A minibinder against a CVNH domain-containing protein

The starting design was a 92-residue minibinder that sat with its first strand paired along a strand of its target, a CVNH domain-containing protein from leotiomyceta. All structures and binding effects described here came from computational prediction, not from experiment.

Target sequence, possibly one domain of the full protein: MKSTLIYGVSLLSLLPTTFADFHINNVYNSVVTSGSSQQHWTSYVACPSNYWNCKCMANNDRAGHLVDGDLGSSFFSIEAGFCGMEKMNFYQDGGEYKIYIDGGDGSEVGTCYQNNESKECAIFGGSAYTGGGMVCITYACNP

Starting binder sequence: MFLEVTEDNMDEVVKRFVKFVKKVDNNKARFSVAAKKEDAEEFASELLKKAKKALKKAKLPRPYTVKAKAEDYDGDDDEEMYVYFELEYEDQ

This is the structural model for those sequences.
Amino acid sequence: MKSTLIYGVSLLSLLPTTFADFHINNVYNSVVTSGSSQQHWTSYVACPSNYWNCKCMANNDRAGHLVDGDLGSSFFSIEAGFCGMEKMNFYQDGGEYKIYIDGGDGSEVGTCYQNNESKECAIFGGSAYTGGGMVCITYACNP
Amino acid sequence: MFLEVTEDNMDEVVKRFVKFVKKVDNNKARFSVAAKKEDAEEFASELLKKAKKALKKAKLPRPYTVKAKAEDYDGDDDEEMYVYFELEYEDQ
């Protein structure tokens, strides 16, 4: 049992997992700030799949942020440091994105797929809300 | 700050959850509030009971399942947990 599990686990960790590795969402924020004004903003936030929660989505804990584009663009990046990775570049390929390490050897390291799950984090006087986004499988956030 | 569920605001939390569900276009939806660690499991159970009644009155357009759970997001010495509703419409 031990040796079978060891090899099976290793093989599964090399395949595109049935687990999501991280999620990318367009997050609509609405909060009351100091001075009693309602504030609204939108952000594109990446969250590890085992930390795709309100601390990440609403408070940027362990979050990655899109730069050089957004969801729906032909290209965007996530800044270096997310999940301990180098900067990642995302190239649109149909309804998916193919993932490459910035400055890497040109090897594809993962793929993002549509993820149709809505989330809301209730905030006093507001919310952080997403109507869906992408789920990406790279093995970067769940080694 | 995240909205904290207490014994005094459960009906408001449920009302906000139902409002969220009615604007969801997807098959899967999750709604989260904060809770004190010592209360979170009990409040999840009570919130689920109230939410099932409220969702029944809302007459959602398709069959669904709903759950509520307490979850500690990072396992540290936080005094707070999260209670979340998870609603999923059945596939067609």

Binder residues Lys28, Arg30 and Ser32 made the pairing through backbone hydrogen bonds with target Ser118, Glu120 and Ala122. The binder's first helix laid Arg16, Phe20 and Lys23 over this strand and its neighbour, while binder Phe2 reached the target helix spanning Cys54 to Asn59. Each trial was compared with the parent sequence, meaning the best design up to that point.

In trial 1, p.Asn26Val + p.Lys28Leu was predicted to bind much more weakly. Binder Asn26, in the loop before the first strand, had hydrogen-bonded to target Ser118 and the Gly131 backbone, and binder Lys28 had rested against target Glu117. The variant could not be placed reliably. Putting hydrocarbon side chains on this polar patch was a plausible cause, although neither change was tested alone.

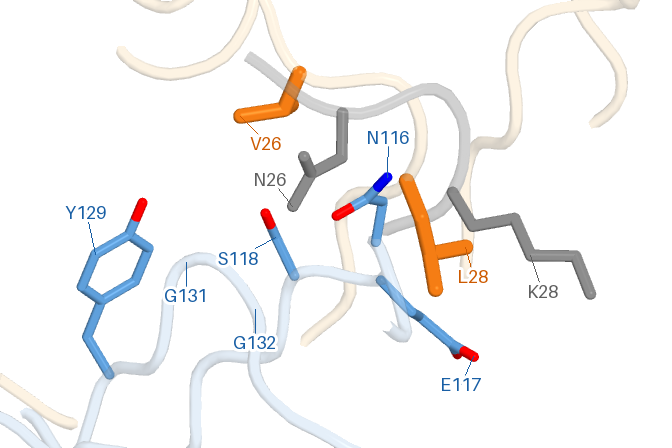
The p.Asn26Val + p.Lys28Leu variant is overlaid on the parent pose near target Asn116, Glu117, Ser118 and Gly131, with old side chains gray, new ones orange and target residues blue. Only one of the repeated predictions is pictured each time, with dashes for its possible hydrogen bonds; the text follows the consensus of the predictions, so the two can differ.

Trial 2 introduced p.Phe2Asp + p.Arg16His, and predicted binding became far weaker. Binder Phe2 had nestled among target Cys54, Ala58, Asn59 and Ile123, while binder Arg16 had hydrogen-bonded to the backbone of target Ile123 and Gly126. No dependable pose emerged. Aspartate probably suited that largely nonpolar site poorly, and histidine may have lacked arginine's reach.

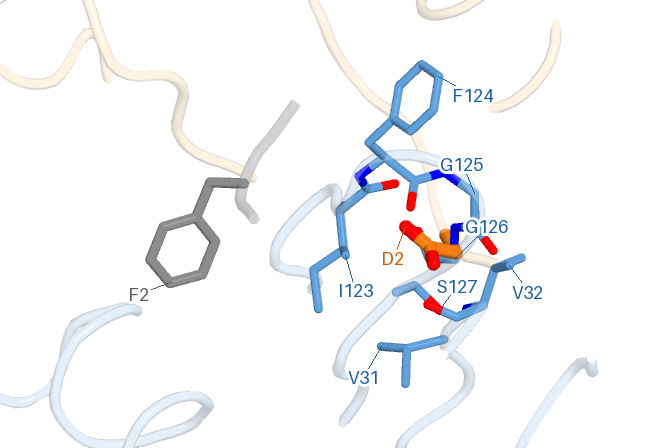
The p.Phe2Asp change is overlaid on the parent pose near target Ile123, Phe124 and Gly126.

In trial 3, p.Phe2His + p.Arg16Glu was also predicted to bind much more weakly, with its placement uncertain. Histidine kept a ring at binder position 2, but a smaller, more polar one. Glutamate at position 16 could not donate hydrogen bonds as arginine had, and may have been repelled by target Glu120.

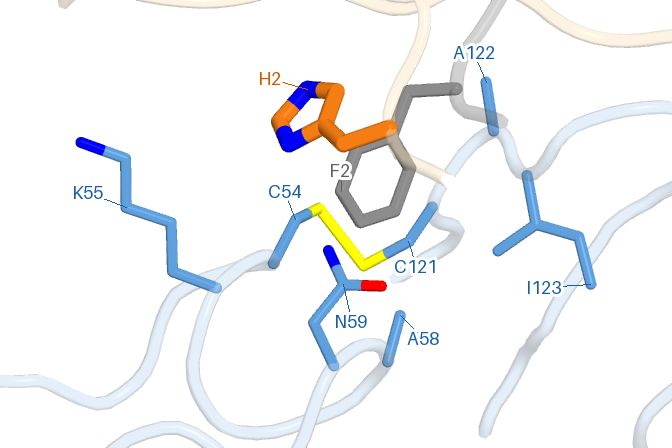
The p.Phe2His change is shown with target Cys54, Ala58, Asn59 and Ile123.

Trial 4 combined p.Phe31Lys + p.Asp74Thr and gave a large drop in predicted binding. Phe31, on the binder's first strand, had covered target Glu120 and Ala122, whereas Asp74, in a binder loop, had only grazed target Tyr51 and Arg62. Replacing an aromatic ring with a charge in the middle of the interface seemed the likelier problem, but the changes were not separated and the new pose was unreliable.

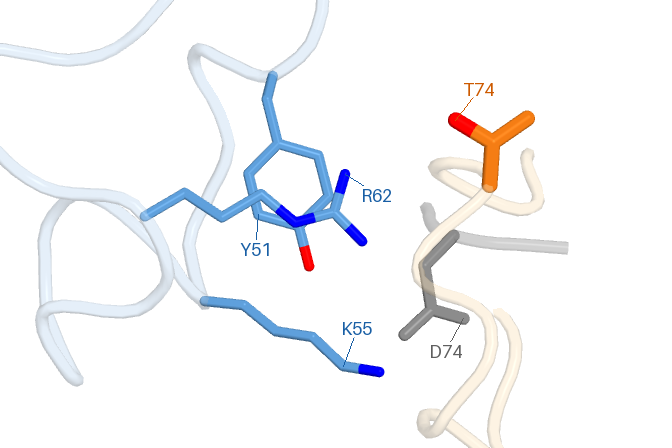
The p.Asp74Thr change is overlaid on the parent pose beside target Tyr51, Lys55 and Arg62.

With p.Lys23Arg, trial 5 left predicted binding essentially unchanged. From the binder's first helix, arginine formed a salt bridge with target Glu120 and lay against target Tyr129, just as lysine had. Either long, positive side chain apparently served, and the parent sequence kept lysine.

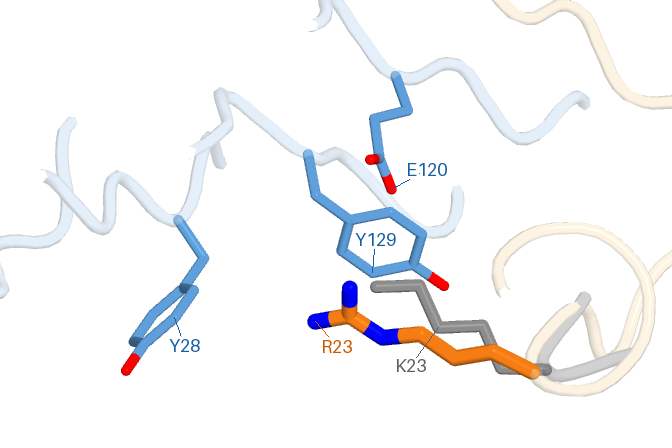
The p.Lys23Arg change is shown with target Tyr28, Glu120 and Tyr129.

In trial 6, p.Leu3Phe alone was predicted to bind far more weakly. Leu3, in the binder's N-terminal loop, had shared a backbone hydrogen bond with target Ala122 and fitted against both it and Ile123. The variant had no trustworthy pose. Since both side chains are hydrophobic, the rigid, larger ring may simply have been a poor fit.

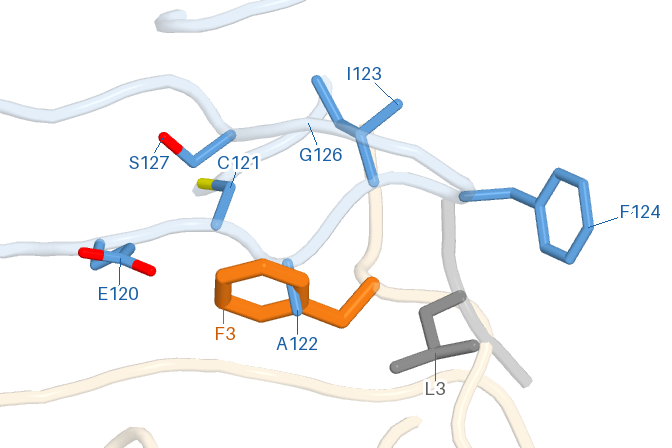
The p.Leu3Phe change is overlaid on the parent pose near target Ala122, Ile123 and Phe124.

Trial 7, p.Asn26Ile + p.Tyr73Glu, greatly weakened predicted binding. Isoleucine could not supply the side-chain hydrogen bonds of binder Asn26, and glutamate removed the ring that binder loop residue Tyr73 had set against target Asn53 and Lys55. Either loss could have mattered, and the complex was too uncertain to reveal new contacts.

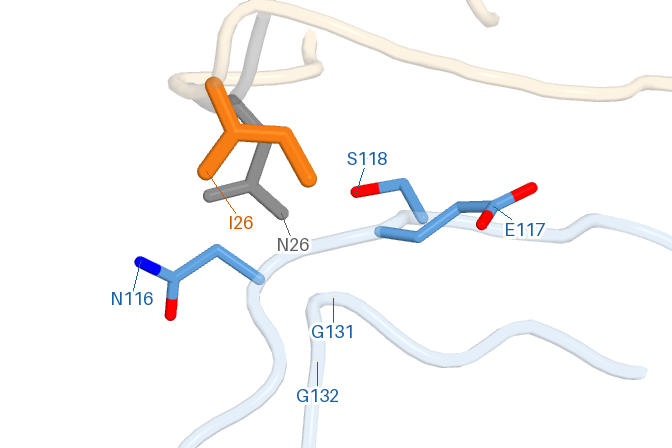
The p.Asn26Ile change is shown with target Asn116, Ser118 and Gly131.

The variant in trial 8, p.Phe20His + p.Phe31Ser, was predicted to bind much more weakly. Binder Phe20 had spread across target Ser118, Lys119, Glu120 and Tyr129, and binder Phe31 had covered the same strand at Glu120 and Ala122. No convincing arrangement was found, perhaps because smaller, polar side chains left this surface poorly covered.

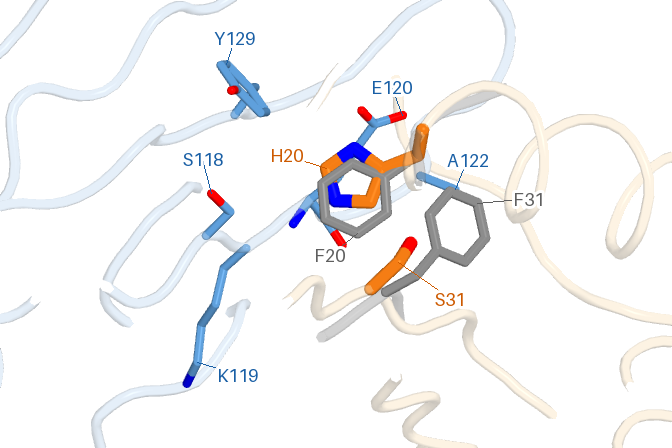
The p.Phe20His + p.Phe31Ser variant is overlaid on the parent pose near target Ser118, Glu120, Ala122 and Tyr129.

In trial 9, p.Ser32Glu + p.Tyr82Phe was predicted to bind more tightly and became the parent sequence. Binder Glu32 kept serine's strand pairing and added a salt bridge with target Lys119, along with packing against target Cys54 and a hydrogen bond to its backbone. On the binder's third strand, the ring at position 82 shifted from target Cys54 to Asn53. Glutamate's reach and charge offered a likely explanation, though this trial did not isolate them.

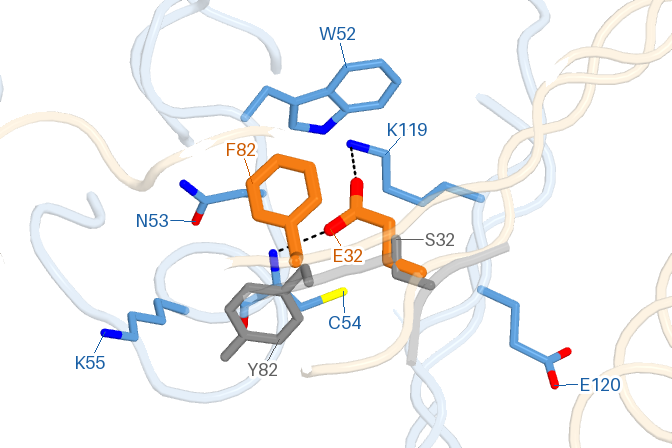
The p.Ser32Glu + p.Tyr82Phe changes are shown with target Asn53, Cys54 and Lys119.

Trial 10 made the change p.Phe20Trp, which was predicted to bind far more weakly than the new parent sequence. Tryptophan touched the same target residues as phenylalanine, while the salt bridge to target Glu120 passed from binder Lys23 to Arg16. These contacts did not explain so large a loss.

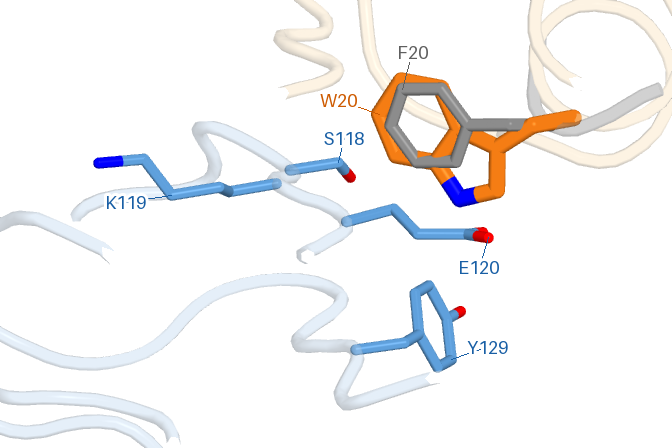
The p.Phe20Trp change is shown with target Ser118, Lys119, Glu120 and Tyr129.

After p.Val33Tyr in trial 11, the design was predicted to bind more weakly. Like valine, tyrosine at this position in the binder's first strand only brushed target Ala122, so the extra bulk added little contact. Peripheral contacts shifted, with binder Tyr73 leaving target Lys55 and binder Phe82 moving onto it, but no clear cause emerged.

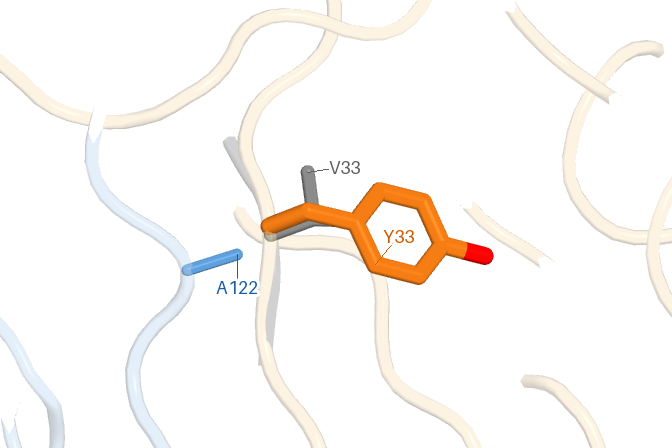
The p.Val33Tyr change is shown beside target Ala122.

Trial 12 paired p.Phe31Asn + p.Val33Trp, and predicted binding fell sharply. Binder Asn31 hydrogen-bonded to target Glu120 in place of the former aromatic packing, and binder Trp33 leaned on target Ala122. Binder Arg16 lost its hydrogen bond to target Ile123 and took over the salt bridge from binder Lys23. The new contacts apparently could not replace the old ones, though either change might have been responsible.

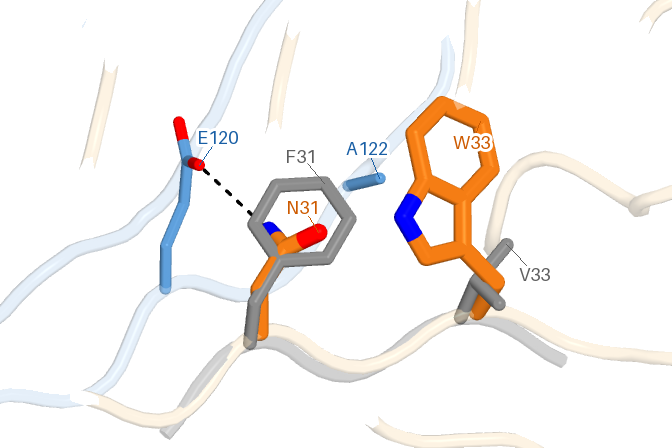
The p.Phe31Asn + p.Val33Trp changes are shown with target Glu120 and Ala122.

In trial 13, p.Val24Phe was predicted to bind more tightly and was carried forward. In the loop after the binder's first helix, valine had touched target Ser118, whereas phenylalanine extended over target Tyr129, Thr130 and Gly131. That broader packing probably accounted for the gain. Binder Arg16 again left the target Ile123 backbone and replaced binder Lys23 at target Glu120, so this exchange was not in itself a sign of weaker predicted binding.

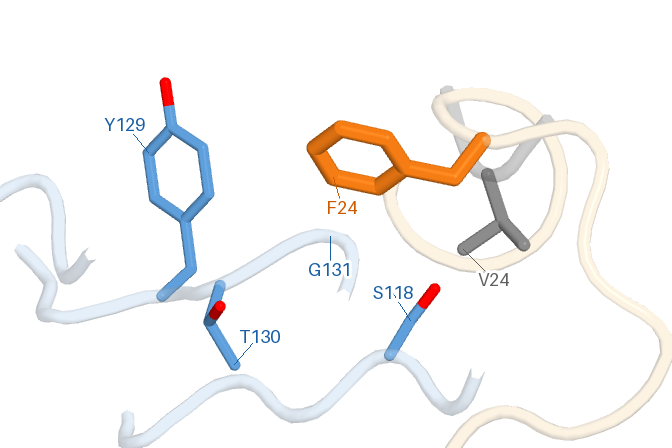
The p.Val24Phe change is shown with target Ser118, Tyr129, Thr130 and Gly131.

Trial 14, p.Met1Gly + p.Asp76Glu, made no appreciable difference to predicted binding and was not retained. Binder residue 1 held target Phe124 through a backbone hydrogen bond, which glycine preserved. Position 76, in a binder loop, had no lasting contact with the target with either acidic side chain.

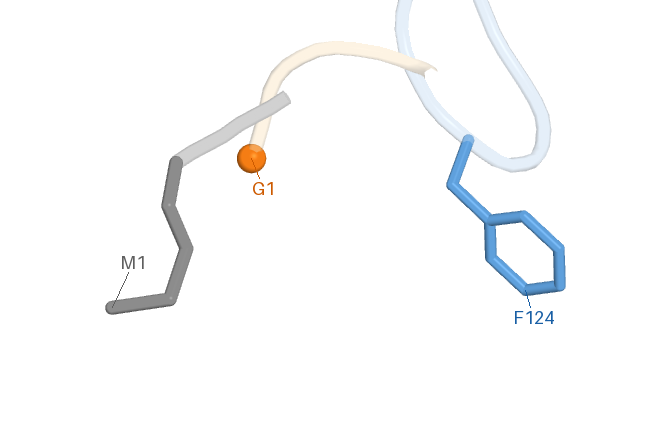
The p.Met1Gly change is shown beside target Phe124.

In trial 15, p.Lys23Ala was predicted to bind more weakly. Binder Lys23 no longer formed a salt bridge in the parent sequence but still lay against target Tyr129, a contact that alanine lost. Binder Phe20 also parted from target Tyr129, and binder Phe24 from target Thr130, suggesting that the long side chain had supported its aromatic neighbours.

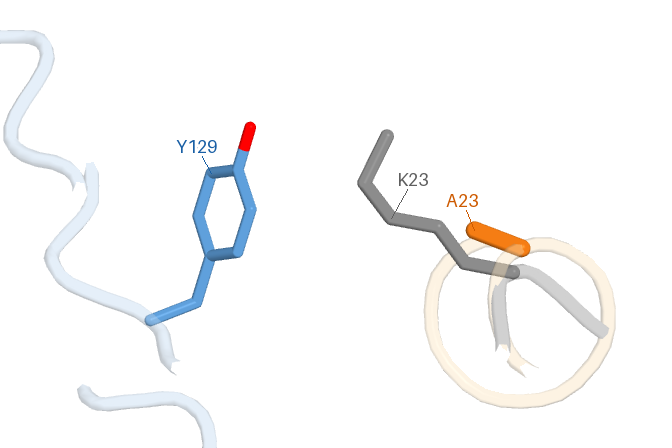
The p.Lys23Ala change is shown beside target Tyr129.

Trial 16 introduced p.Phe2His + p.Leu3Arg, which weakened predicted binding. Binder His2 did not maintain phenylalanine's contact with the target helix. Binder Arg3 only skimmed target Ala122 and Phe124, without leucine's packing or backbone hydrogen bond. The more polar N-terminus seemed to have lost its hold on a mostly nonpolar surface.

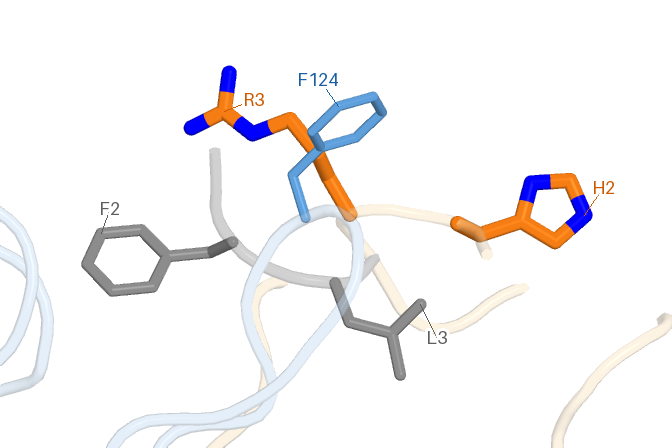
The p.Phe2His + p.Leu3Arg changes are shown near target Phe124, with the parent binder overlaid on the new pose.

In trial 17, p.Asp77Ser + p.Phe82Tyr was predicted to bind about as tightly as the parent sequence, which was kept. Binder loop position 77 lost only a glancing contact with target Lys55, and the binder's ring at position 82 moved from target Lys55 to Asn53. That restoring tyrosine mattered so little pointed to Glu32 as the source of the gain in trial 9, although the accompanying change left some doubt.

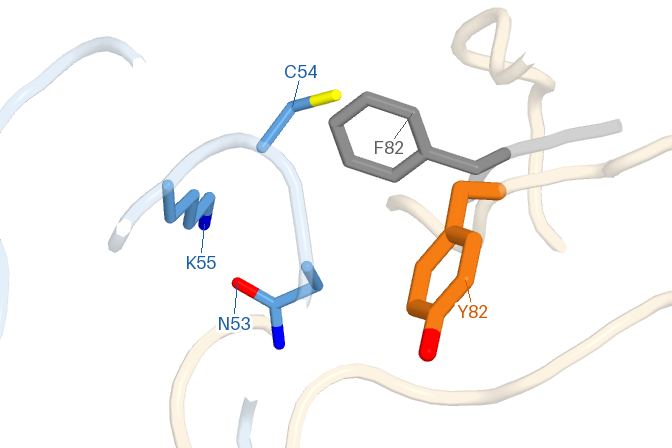
The p.Phe82Tyr change is shown with target Asn53, Cys54 and Lys55.

The best design overall carried p.Val24Phe + p.Ser32Glu + p.Tyr82Phe. It was predicted to bind much more tightly than the starting design, with a confidently modelled interface.

Final binder sequence: MFLEVTEDNMDEVVKRFVKFVKKFDNNKARFEVAAKKEDAEEFASELLKKAKKALKKAKLPRPYTVKAKAEDYDGDDDEEMFVYFELEYEDQ

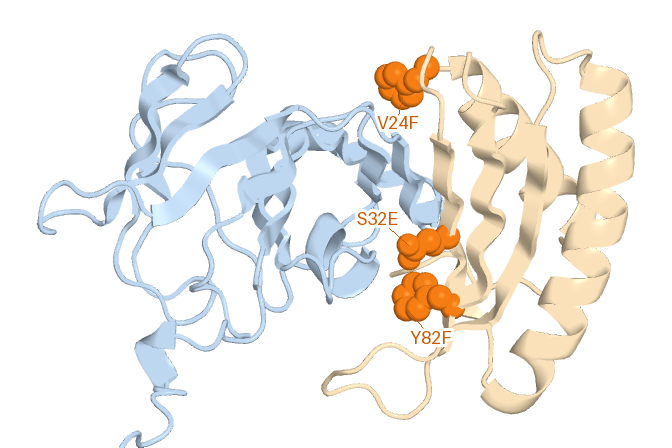
The whole final complex is shown with the target pale blue, the binder pale orange and the side chains that differ from the start as orange spheres.

Overall, the predictions favored a binder that paired its backbone with target Ser118 to Ala122 and covered that strand with phenylalanines at binder positions 20 and 31. They also favored phenylalanine at binder position 24 over target Tyr129 to Gly131, a long side chain such as lysine or arginine at position 23, and probably glutamate at position 32 facing target Lys119. Hydrophobic Phe2 and Leu3 appeared to anchor the binder's N-terminus, while its Arg16 and Asn26 supplied hydrogen bonds to the target backbone. The evidence for binder positions 2, 16, 26, 31 and 32 came only from combined changes.

The predictions disfavored larger rings at binder positions 3, 20 and 33, alanine at 23, and variants that put polar residues at the hydrophobic contacts or hydrocarbon side chains at 26. Binder positions 1, 76, 77 and 82 tolerated the changes tried.